The target was the FlxA-like protein from Bordetella avium: MIIPPSGAHPYAGRLSGNKAEAQETGNEPTWQKVLRDLQRQLQMVMQQMERVRASSAAPEQKLQQLQALNNQAATIQAQIQKTLLAQAEQMRKAPA

The starting binder was this nanobody, numbered sequentially along its chain: EVQLVESGGGLVQAGGSLRLSCVASGITISSSSMAWYRQPPGNERDWVATIYGSNTLYADSVKGRFTVSRDNAKNTLYLQMNSLEPEDTATYYCWDYDSLIWGQGTLVTVSS

Predicted structure:
């Protein structure tokens, strides 16, 4: 259950108390967590490119591997852009 | 409405295998980038694997043991988990980067 039904009762103290604080630390906003993970994934691809460049593989094999990794990096960058756009849309809909 | 529904979780012995499914509705997964995440008990949700078109990327802790795939005819994302370890115990979620939607999760428990 995403929205706790017990939040509809008349007291404010219990609603704003321990549940909110525990959830705040353990449940980062989805866009922030996803963005951080996407940046990590991009860094992993960049590190793999460095490993391929330093490897003893034949030049043709290196080229094929680097082309695939470059396509992955471009896809991850596009996903970062989509996530940032979705975050901006969420902020535009939220009250100031 | 976009909806992601995971299934296939359960109790499995260490060293065993399990295949998770994530059935999507409201989107066409062949054009989406999608991921699997997991949340171990008492911990935050961690990235496991992503599929981008025909490319895949795995967290180091699961590389070589887990395989992500999809069946476009069934609009379903899969996670094949082999050589399971107790540390793989978690609720597994699928995630869609385009709609920014989580599934409800499916629990995997790996006993030693």
């Amino acid at each position: 259950m995403i929205i706790p039904p017990s939040g509809a009762h008349p007291y404010a103290g219990r609603l704003s108390g321990n549940k909110a604080e525990a959830q705040e630390t353990g449940n980062e906003p989805t866009w922030q967590k996803v963005l951080r993970d996407l940046q990590r994934q991009l860094q992993m691809v960049m590190q793999q490119m460095e490993r391929v460049r330093a490897s003893s593989a034949a030049p043709e094999q290196k080229l094929q591997q680097l082309q695939a990794l470059n396509n992955q990096a471009a896809t991850i960058q596009a996903q970062i852009q989509k996530t940032l756009l979705a975050q901006a849309e969420q902020m535009r809909k939220a009250p100031a | 409405e976009v909806q992601l529904v995971e299934s296939g979780g359960g109790l499995v012995q260490a060293g065993g295998s399990l295949r998770l499914s994530c059935v999507a509705s409201g989107i066409t997964i062949s054009s989406s980038s999608m991921a699997w995440y997991r949340q171990p008990p008492g911990n935050e949700r961690d990235w496991v694997a992503t599929i981008y078109g025909s490319n895949t990327l795995y967290a180091d802790s699961v590389k070589g043991r887990f395989t992500v795939s999809r069946d476009n005819a069934k609009n379903t994302l899969y996670l094949q988990m082999n050589s399971l370890e107790p540390e793989d115990t978690a609720t597994y979620y699928c995630w869609d980067y385009d709609s920014l939607i989580w599934g409800q999760g499916t629990l995997v428990t790996v006993s030693s």

All structures and binding outcomes described here were predicted by computation, and none was measured in an experiment.

In round 1, p.Tyr97Thr was predicted to be detrimental to binding relative to the starting design. In the binder's CDR3, Tyr97 had rested against target Val34, Leu38 and Gln79 and hydrogen-bonded to target Gln41. Threonine reached only Gln79, and its hydrogen bond there apparently did not make up for the lost contacts. The starting sequence remained the working design.

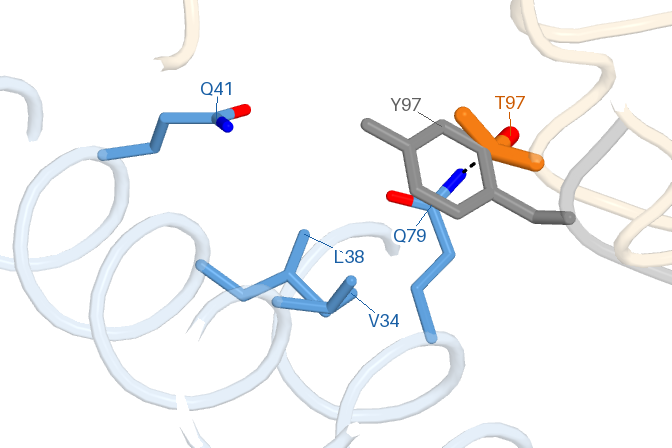
The replacement p.Tyr97Thr, with the old side chain in gray, the new one in orange, and target Val34, Leu38, Gln41 and Gln79 in blue. Each close-up shows one of several predicted models, with close polar atoms joined by dashes; the description keeps to bonds found in a majority of the models.

With p.Tyr97Leu in place in round 2, predicted binding was stronger than for the working design. Leucine also gave up most of the tyrosine's contacts and lay against target Gln79. Elsewhere, binder Asp98 gained a hydrogen bond to Gln79, and binder Arg45 reached target Asn27 and Pro29. Those Arg45 contacts had also appeared with threonine, so the benefit more plausibly came from leucine's nonpolar fit or from the neighboring hydrogen bond. Leu97 was carried forward.

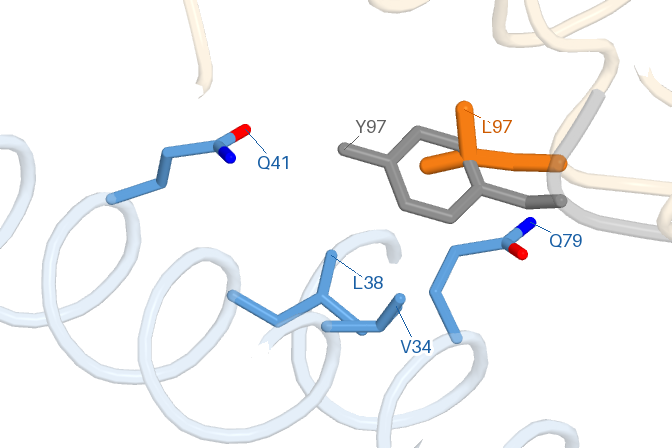
The replacement p.Tyr97Leu beside target Val34, Leu38, Gln41 and Gln79.

Upon p.Tyr52Lys + p.Asn55Asp + p.Asp98Asn in round 3, the complex was predicted to form far less readily. In the binder's CDR2, Tyr52 had hydrogen-bonded to target Gln41 and lain against Gln72, Thr75 and Ile76, while Asn55 touched target Gln72. Binder Asp98 had bonded to target Gln79 and, through a backbone hydrogen bond, to Lys82. The variant could not be placed reliably on the target, and with these charge changes made together, no single one could be blamed. All were dropped.

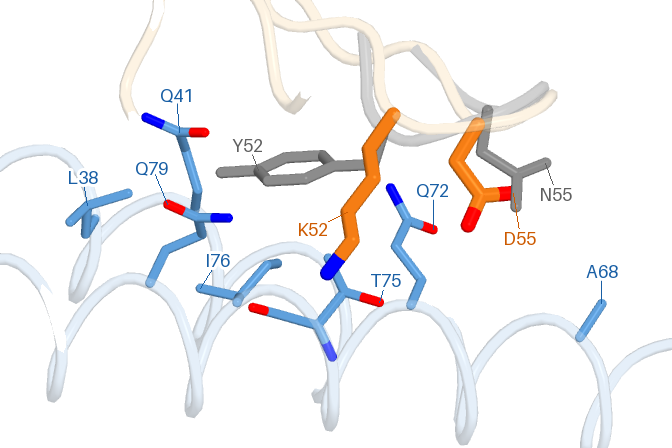
The replacements p.Tyr52Lys + p.Asn55Asp, laid onto the working design's pose near target Gln41, Gln72, Thr75 and Ile76.

In round 4, p.Leu100Met was computed to be detrimental to binding relative to the working design. Leu100, in CDR3, had touched target Trp31; methionine kept that contact and extended to target Thr83 and Ala86. The contacts did not explain the loss, since the side chain touched more of the target yet fared worse. Leu100 stayed.

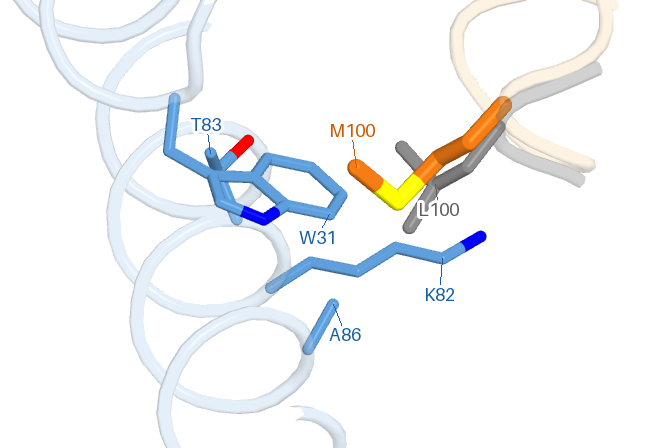
The replacement p.Leu100Met among target Trp31, Lys82, Thr83 and Ala86.

With p.Tyr52Phe + p.Leu57Ala + p.Asp98Asn in round 5, modelled binding was far weaker, and no dependable arrangement of the complex emerged. Phenylalanine lacked the hydroxyl with which tyrosine could bond to target Gln41. Alanine shortened a CDR2 leucine that had leaned on target Gln41 and Val45, and asparagine removed the binder's charge beside target Gln79 and Lys82. Any of these could have mattered, and none was kept.

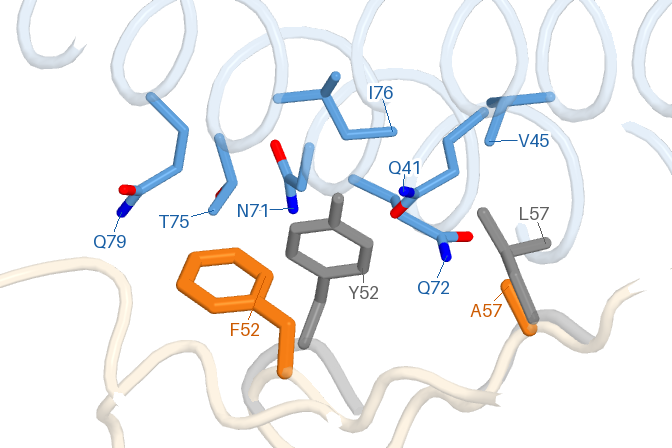
The replacements p.Tyr52Phe + p.Leu57Ala, overlaid on the working design's pose near target Gln41, Val45, Thr75 and Ile76.

Upon p.Leu97His in round 6, the modelled complex formed far less readily. Histidine retained leucine's contact with target Gln79 and added Leu38, but binder Arg45 lost its hydrogen bond to the backbone of target Asn27, and binder Trp102 left target Glu28. A polar ring may have been a poor partner for the nonpolar Leu38. The working design kept Leu97.

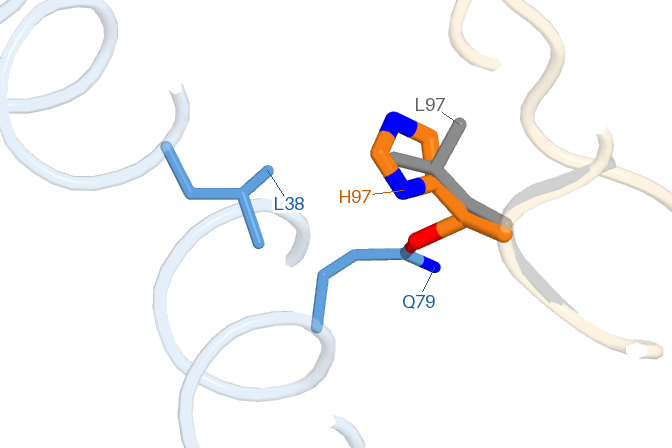
The replacement p.Leu97His next to target Leu38 and Gln79.

In round 7, p.Leu97Asn was predicted to be highly detrimental to binding. Where leucine had sat against target Gln79, asparagine's contacts could not be assigned, because the binder's placement was uncertain. The two side chains are similar in size, which suggested that polarity was the problem at this position. Leucine was again retained.

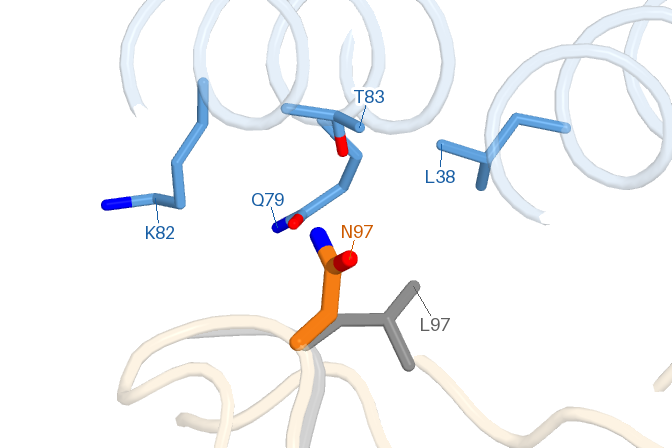
The replacement p.Leu97Asn, laid onto the working design's pose beside target Leu38, Gln79, Lys82 and Thr83.

With p.Tyr52Thr in place in round 8, binding was expected to be weaker than for the working design. Threonine still touched target Thr75 but lost the hydrogen bond to Gln41 and the packing against Gln41, Gln72 and Ile76. It was probably too short to span this patch, and a new contact between binder Arg45 and target Glu28 did not compensate. Tyr52 stayed.

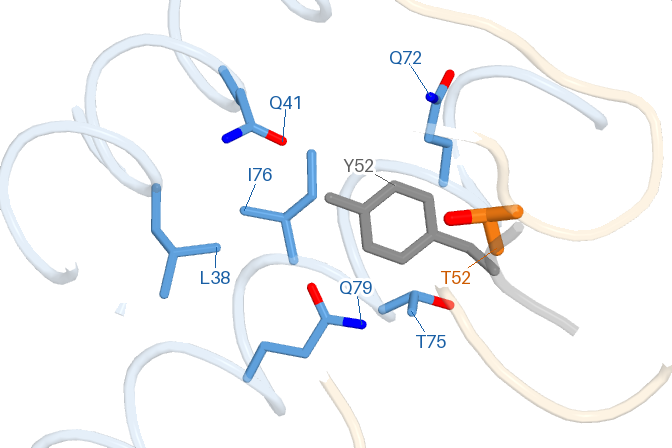
The replacement p.Tyr52Thr with target Gln41, Gln72, Thr75 and Ile76.

Upon p.Ser31Thr + p.Tyr52Ser + p.Leu57Phe in round 9, the complex was computed to form far less readily, with no trustworthy binding geometry. Ser31, in CDR1, had made no consistent target contact. Suspicion therefore fell on CDR2, where serine removed the ring covering target Thr75 and Ile76 and phenylalanine added bulk near target Gln41 and Val45. Their effects could not be separated, and the set was discarded.

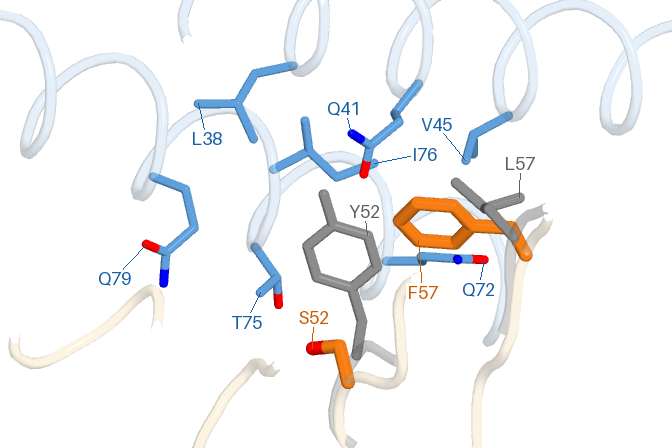
The replacements p.Tyr52Ser + p.Leu57Phe, superimposed on the working design's pose near target Gln41, Val45, Thr75 and Ile76.

In round 10, p.Leu57Thr was predicted to be strongly detrimental to binding. Binder Leu57 had packed against target Gln41 and Val45, whereas the threonine variant found no well-defined position on the target. A shorter, more polar side chain presumably covered that surface poorly. The working design kept Leu57.

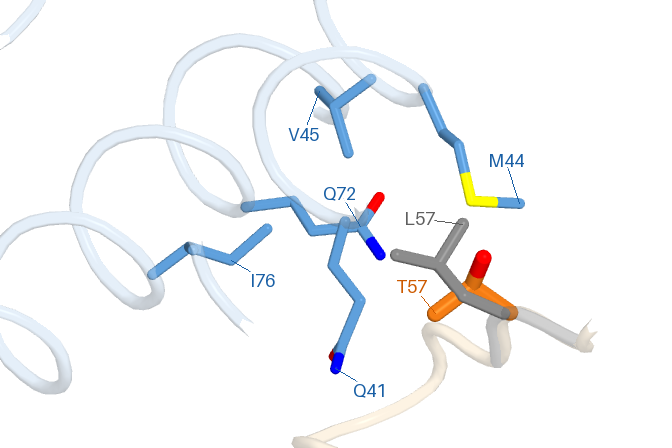
The replacement p.Leu57Thr, laid onto the working design's pose by target Gln41, Met44 and Val45.

With p.Asn55Trp in place in round 11, predicted binding was stronger than for the working design. Asparagine had touched only target Gln72, while tryptophan spread from CDR2 across Gln72, Thr75 and Ile76. The binder shifted, losing the salt bridge from its Asp46 to target Lys33 and the hydrogen bond from its Asp98 to target Gln79. Laying a broad aromatic ring on the target helix apparently outweighed those polar losses. Trp55 joined Leu97 in the working design.

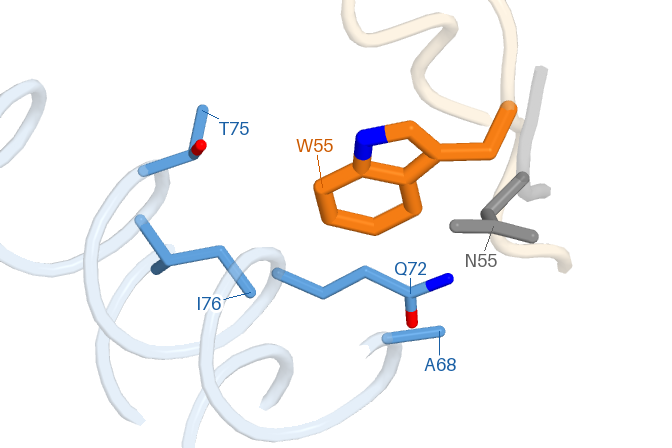
The replacement p.Asn55Trp alongside target Ala68, Gln72, Thr75 and Ile76.

Upon p.Tyr52Thr in round 12, now in the presence of Trp55, the modelled complex formed far less readily. Threonine again kept target Thr75 while losing Gln41 and Ile76. This time the binder moved, and its Trp55 left Thr75 and Ile76 and picked up target Ala68, although the salt bridge to target Lys33 returned. The tyrosine thus seemed to help hold the tryptophan in place, and it was retained.

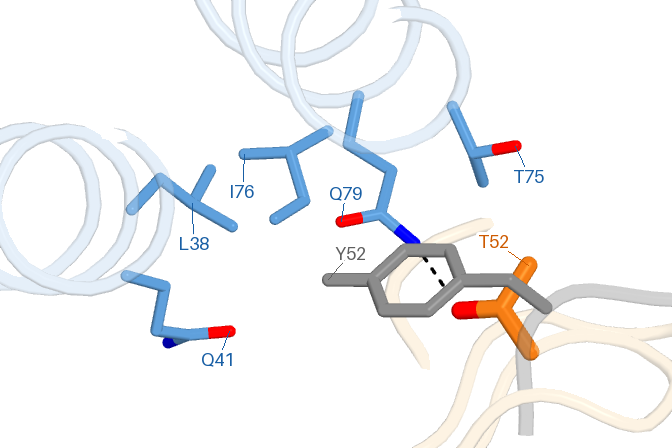
The replacement p.Tyr52Thr near target Leu38, Gln41, Thr75, Ile76 and Gln79.

In round 13, p.Tyr58Asp was predicted to be neutral for binding. Both side chains at this CDR2 position only grazed target Met44, which probably explained why so large a chemical change was tolerated. A new salt bridge between binder Asp46 and target Arg40 brought no evident net gain, and the replacement was not adopted.

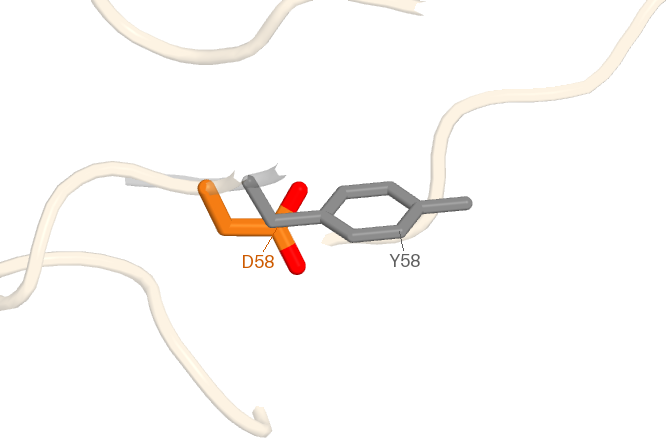
The replacement p.Tyr58Asp, with no target residue close enough to be drawn.

With p.Tyr52Lys + p.Leu57Gly + p.Leu100Tyr in round 14, computed binding was far weaker, and the binder's position was too uncertain to read new contacts. Lysine put a charge where tyrosine had met target Gln41, Thr75 and Ile76. Glycine removed another side chain resting on Gln41, and tyrosine enlarged the CDR3 residue facing target Trp31. The individual costs were unknown, and the working design was unchanged.

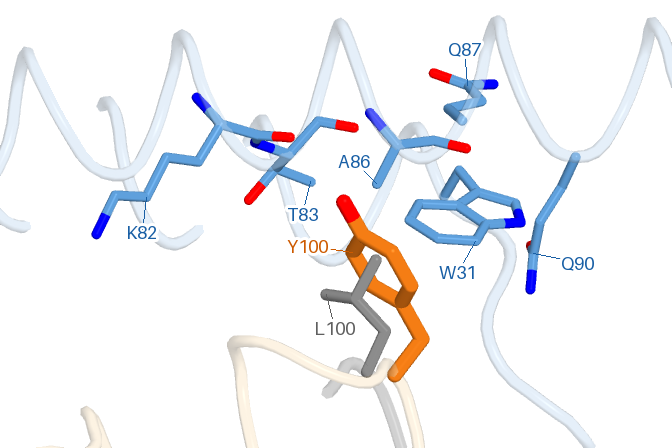
The replacement p.Leu100Tyr, overlaid on the working design's pose near target Trp31, Thr83 and Ala86.

Upon p.Ser31Thr + p.Trp95Phe + p.Leu100Met in round 15, the complex was predicted to form more readily. Binder Thr31, like serine, made no consistent contact. In CDR3, Phe95 kept tryptophan's contact with target Val34 and added Thr30, while Met100 touched target Thr30 and Val34 as well as Trp31. The binder shifted so that its Trp102 met target Thr30 and its Asp98 bonded to target Gln79 again, though its Glu44 came close to the like-charged target Glu28.

Methionine alone had been unfavorable in round 4, when it reached toward target Thr83 and Ala86. The smaller ring at binder position 95 may have made room for it to lie differently, but Trp55 had also arrived since then, and no variant isolated the cause. All three replacements entered the working design.

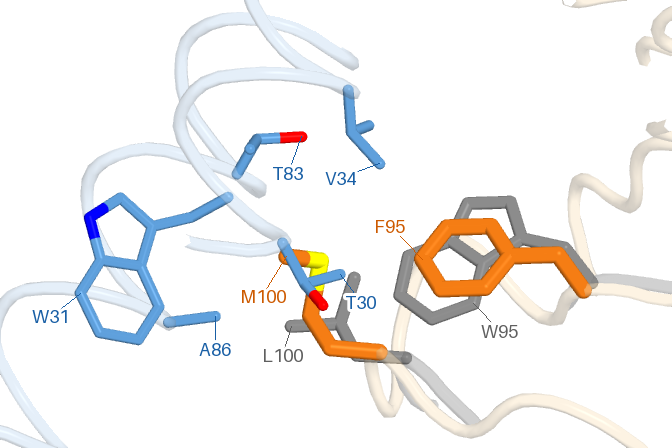
The replacements p.Trp95Phe + p.Leu100Met with target Thr30, Trp31, Val34, Thr83 and Ala86.

In round 16, p.Tyr52Arg was expected to be highly detrimental to binding. Tyrosine had bonded to target Gln41 and covered Thr75 and Ile76, and with arginine no reliable complex was obtained. Arginine had both length and hydrogen-bonding groups, but its charge and flexibility probably suited this partly nonpolar patch badly. Tyr52 remained.

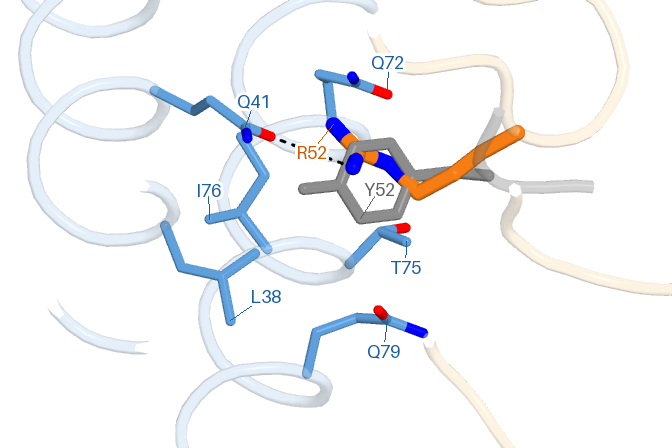
The replacement p.Tyr52Arg beside target Gln41, Gln72, Thr75 and Ile76.

With p.Trp55Asp in place in round 17, predicted binding was far weaker than for the working design. Tryptophan had covered target Gln72, Thr75 and Ile76, whereas aspartate merely brushed Gln72. Together with round 11, this suggested that the site favored a large, mostly nonpolar surface over a small polar or charged group. Trp55 was kept.

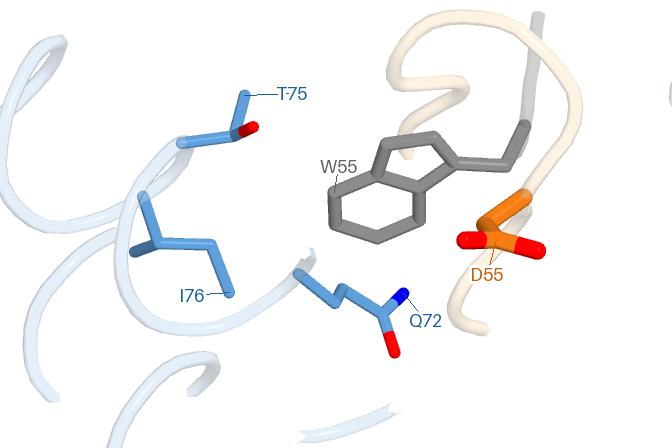
The replacement p.Trp55Asp facing target Gln72, Thr75 and Ile76.

The best design overall came from round 15 and carried p.Ser31Thr + p.Asn55Trp + p.Trp95Phe + p.Tyr97Leu + p.Leu100Met. It was predicted to bind far better than the starting nanobody, with a confidently modelled interface.

Its sequence was: EVQLVESGGGLVQAGGSLRLSCVASGITISTSSMAWYRQPPGNERDWVATIYGSWTLYADSVKGRFTVSRDNAKNTLYLQMNSLEPEDTATYYCFDLDSMIWGQGTLVTVSS

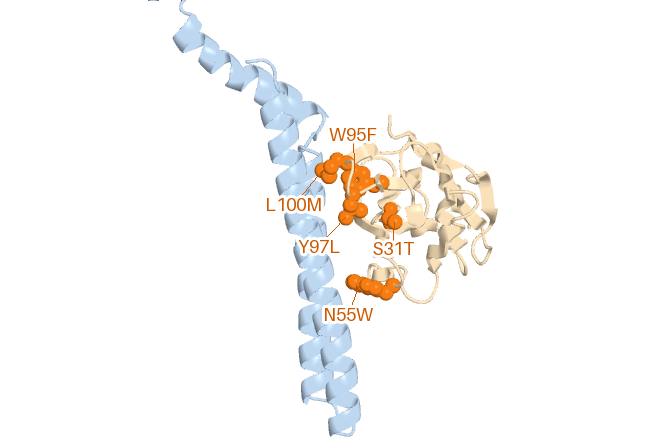
The whole final complex, with the target in pale blue, the binder in pale orange, and the side chains that differ from the start as orange spheres.

The predictions favored a binder that covered the target's helices with aromatic and aliphatic side chains while hydrogen-bonding to target Asp37, Gln41 and Gln79. In CDR2, that meant Tyr52 reaching from target Gln41 to Thr75 and Ile76, a broad Trp55 over target Gln72, Thr75 and Ile76, and Leu57 against target Gln41, Met44 and Val45. In CDR3, it meant a nonpolar Leu97 by target Leu38 and Gln79, with Phe95 and Met100, supported only as part of a combination, around target Thr30, Trp31 and Val34. Binder Asp98 bonded to target Gln79 but was never changed alone. Binder Tyr37, Trp47 and Thr50 engaged the area around target Asp37 and Gln41, and binder Trp102 met target Thr30, though alternatives to these went untested.

The predictions disfavored short or positively charged side chains at binder position 52, aspartate at 55, threonine at 57, and polar residues at 97. An added hydrogen bond or salt bridge did not by itself signal stronger predicted binding; well-fitted nonpolar packing around the existing polar contacts appeared to matter more.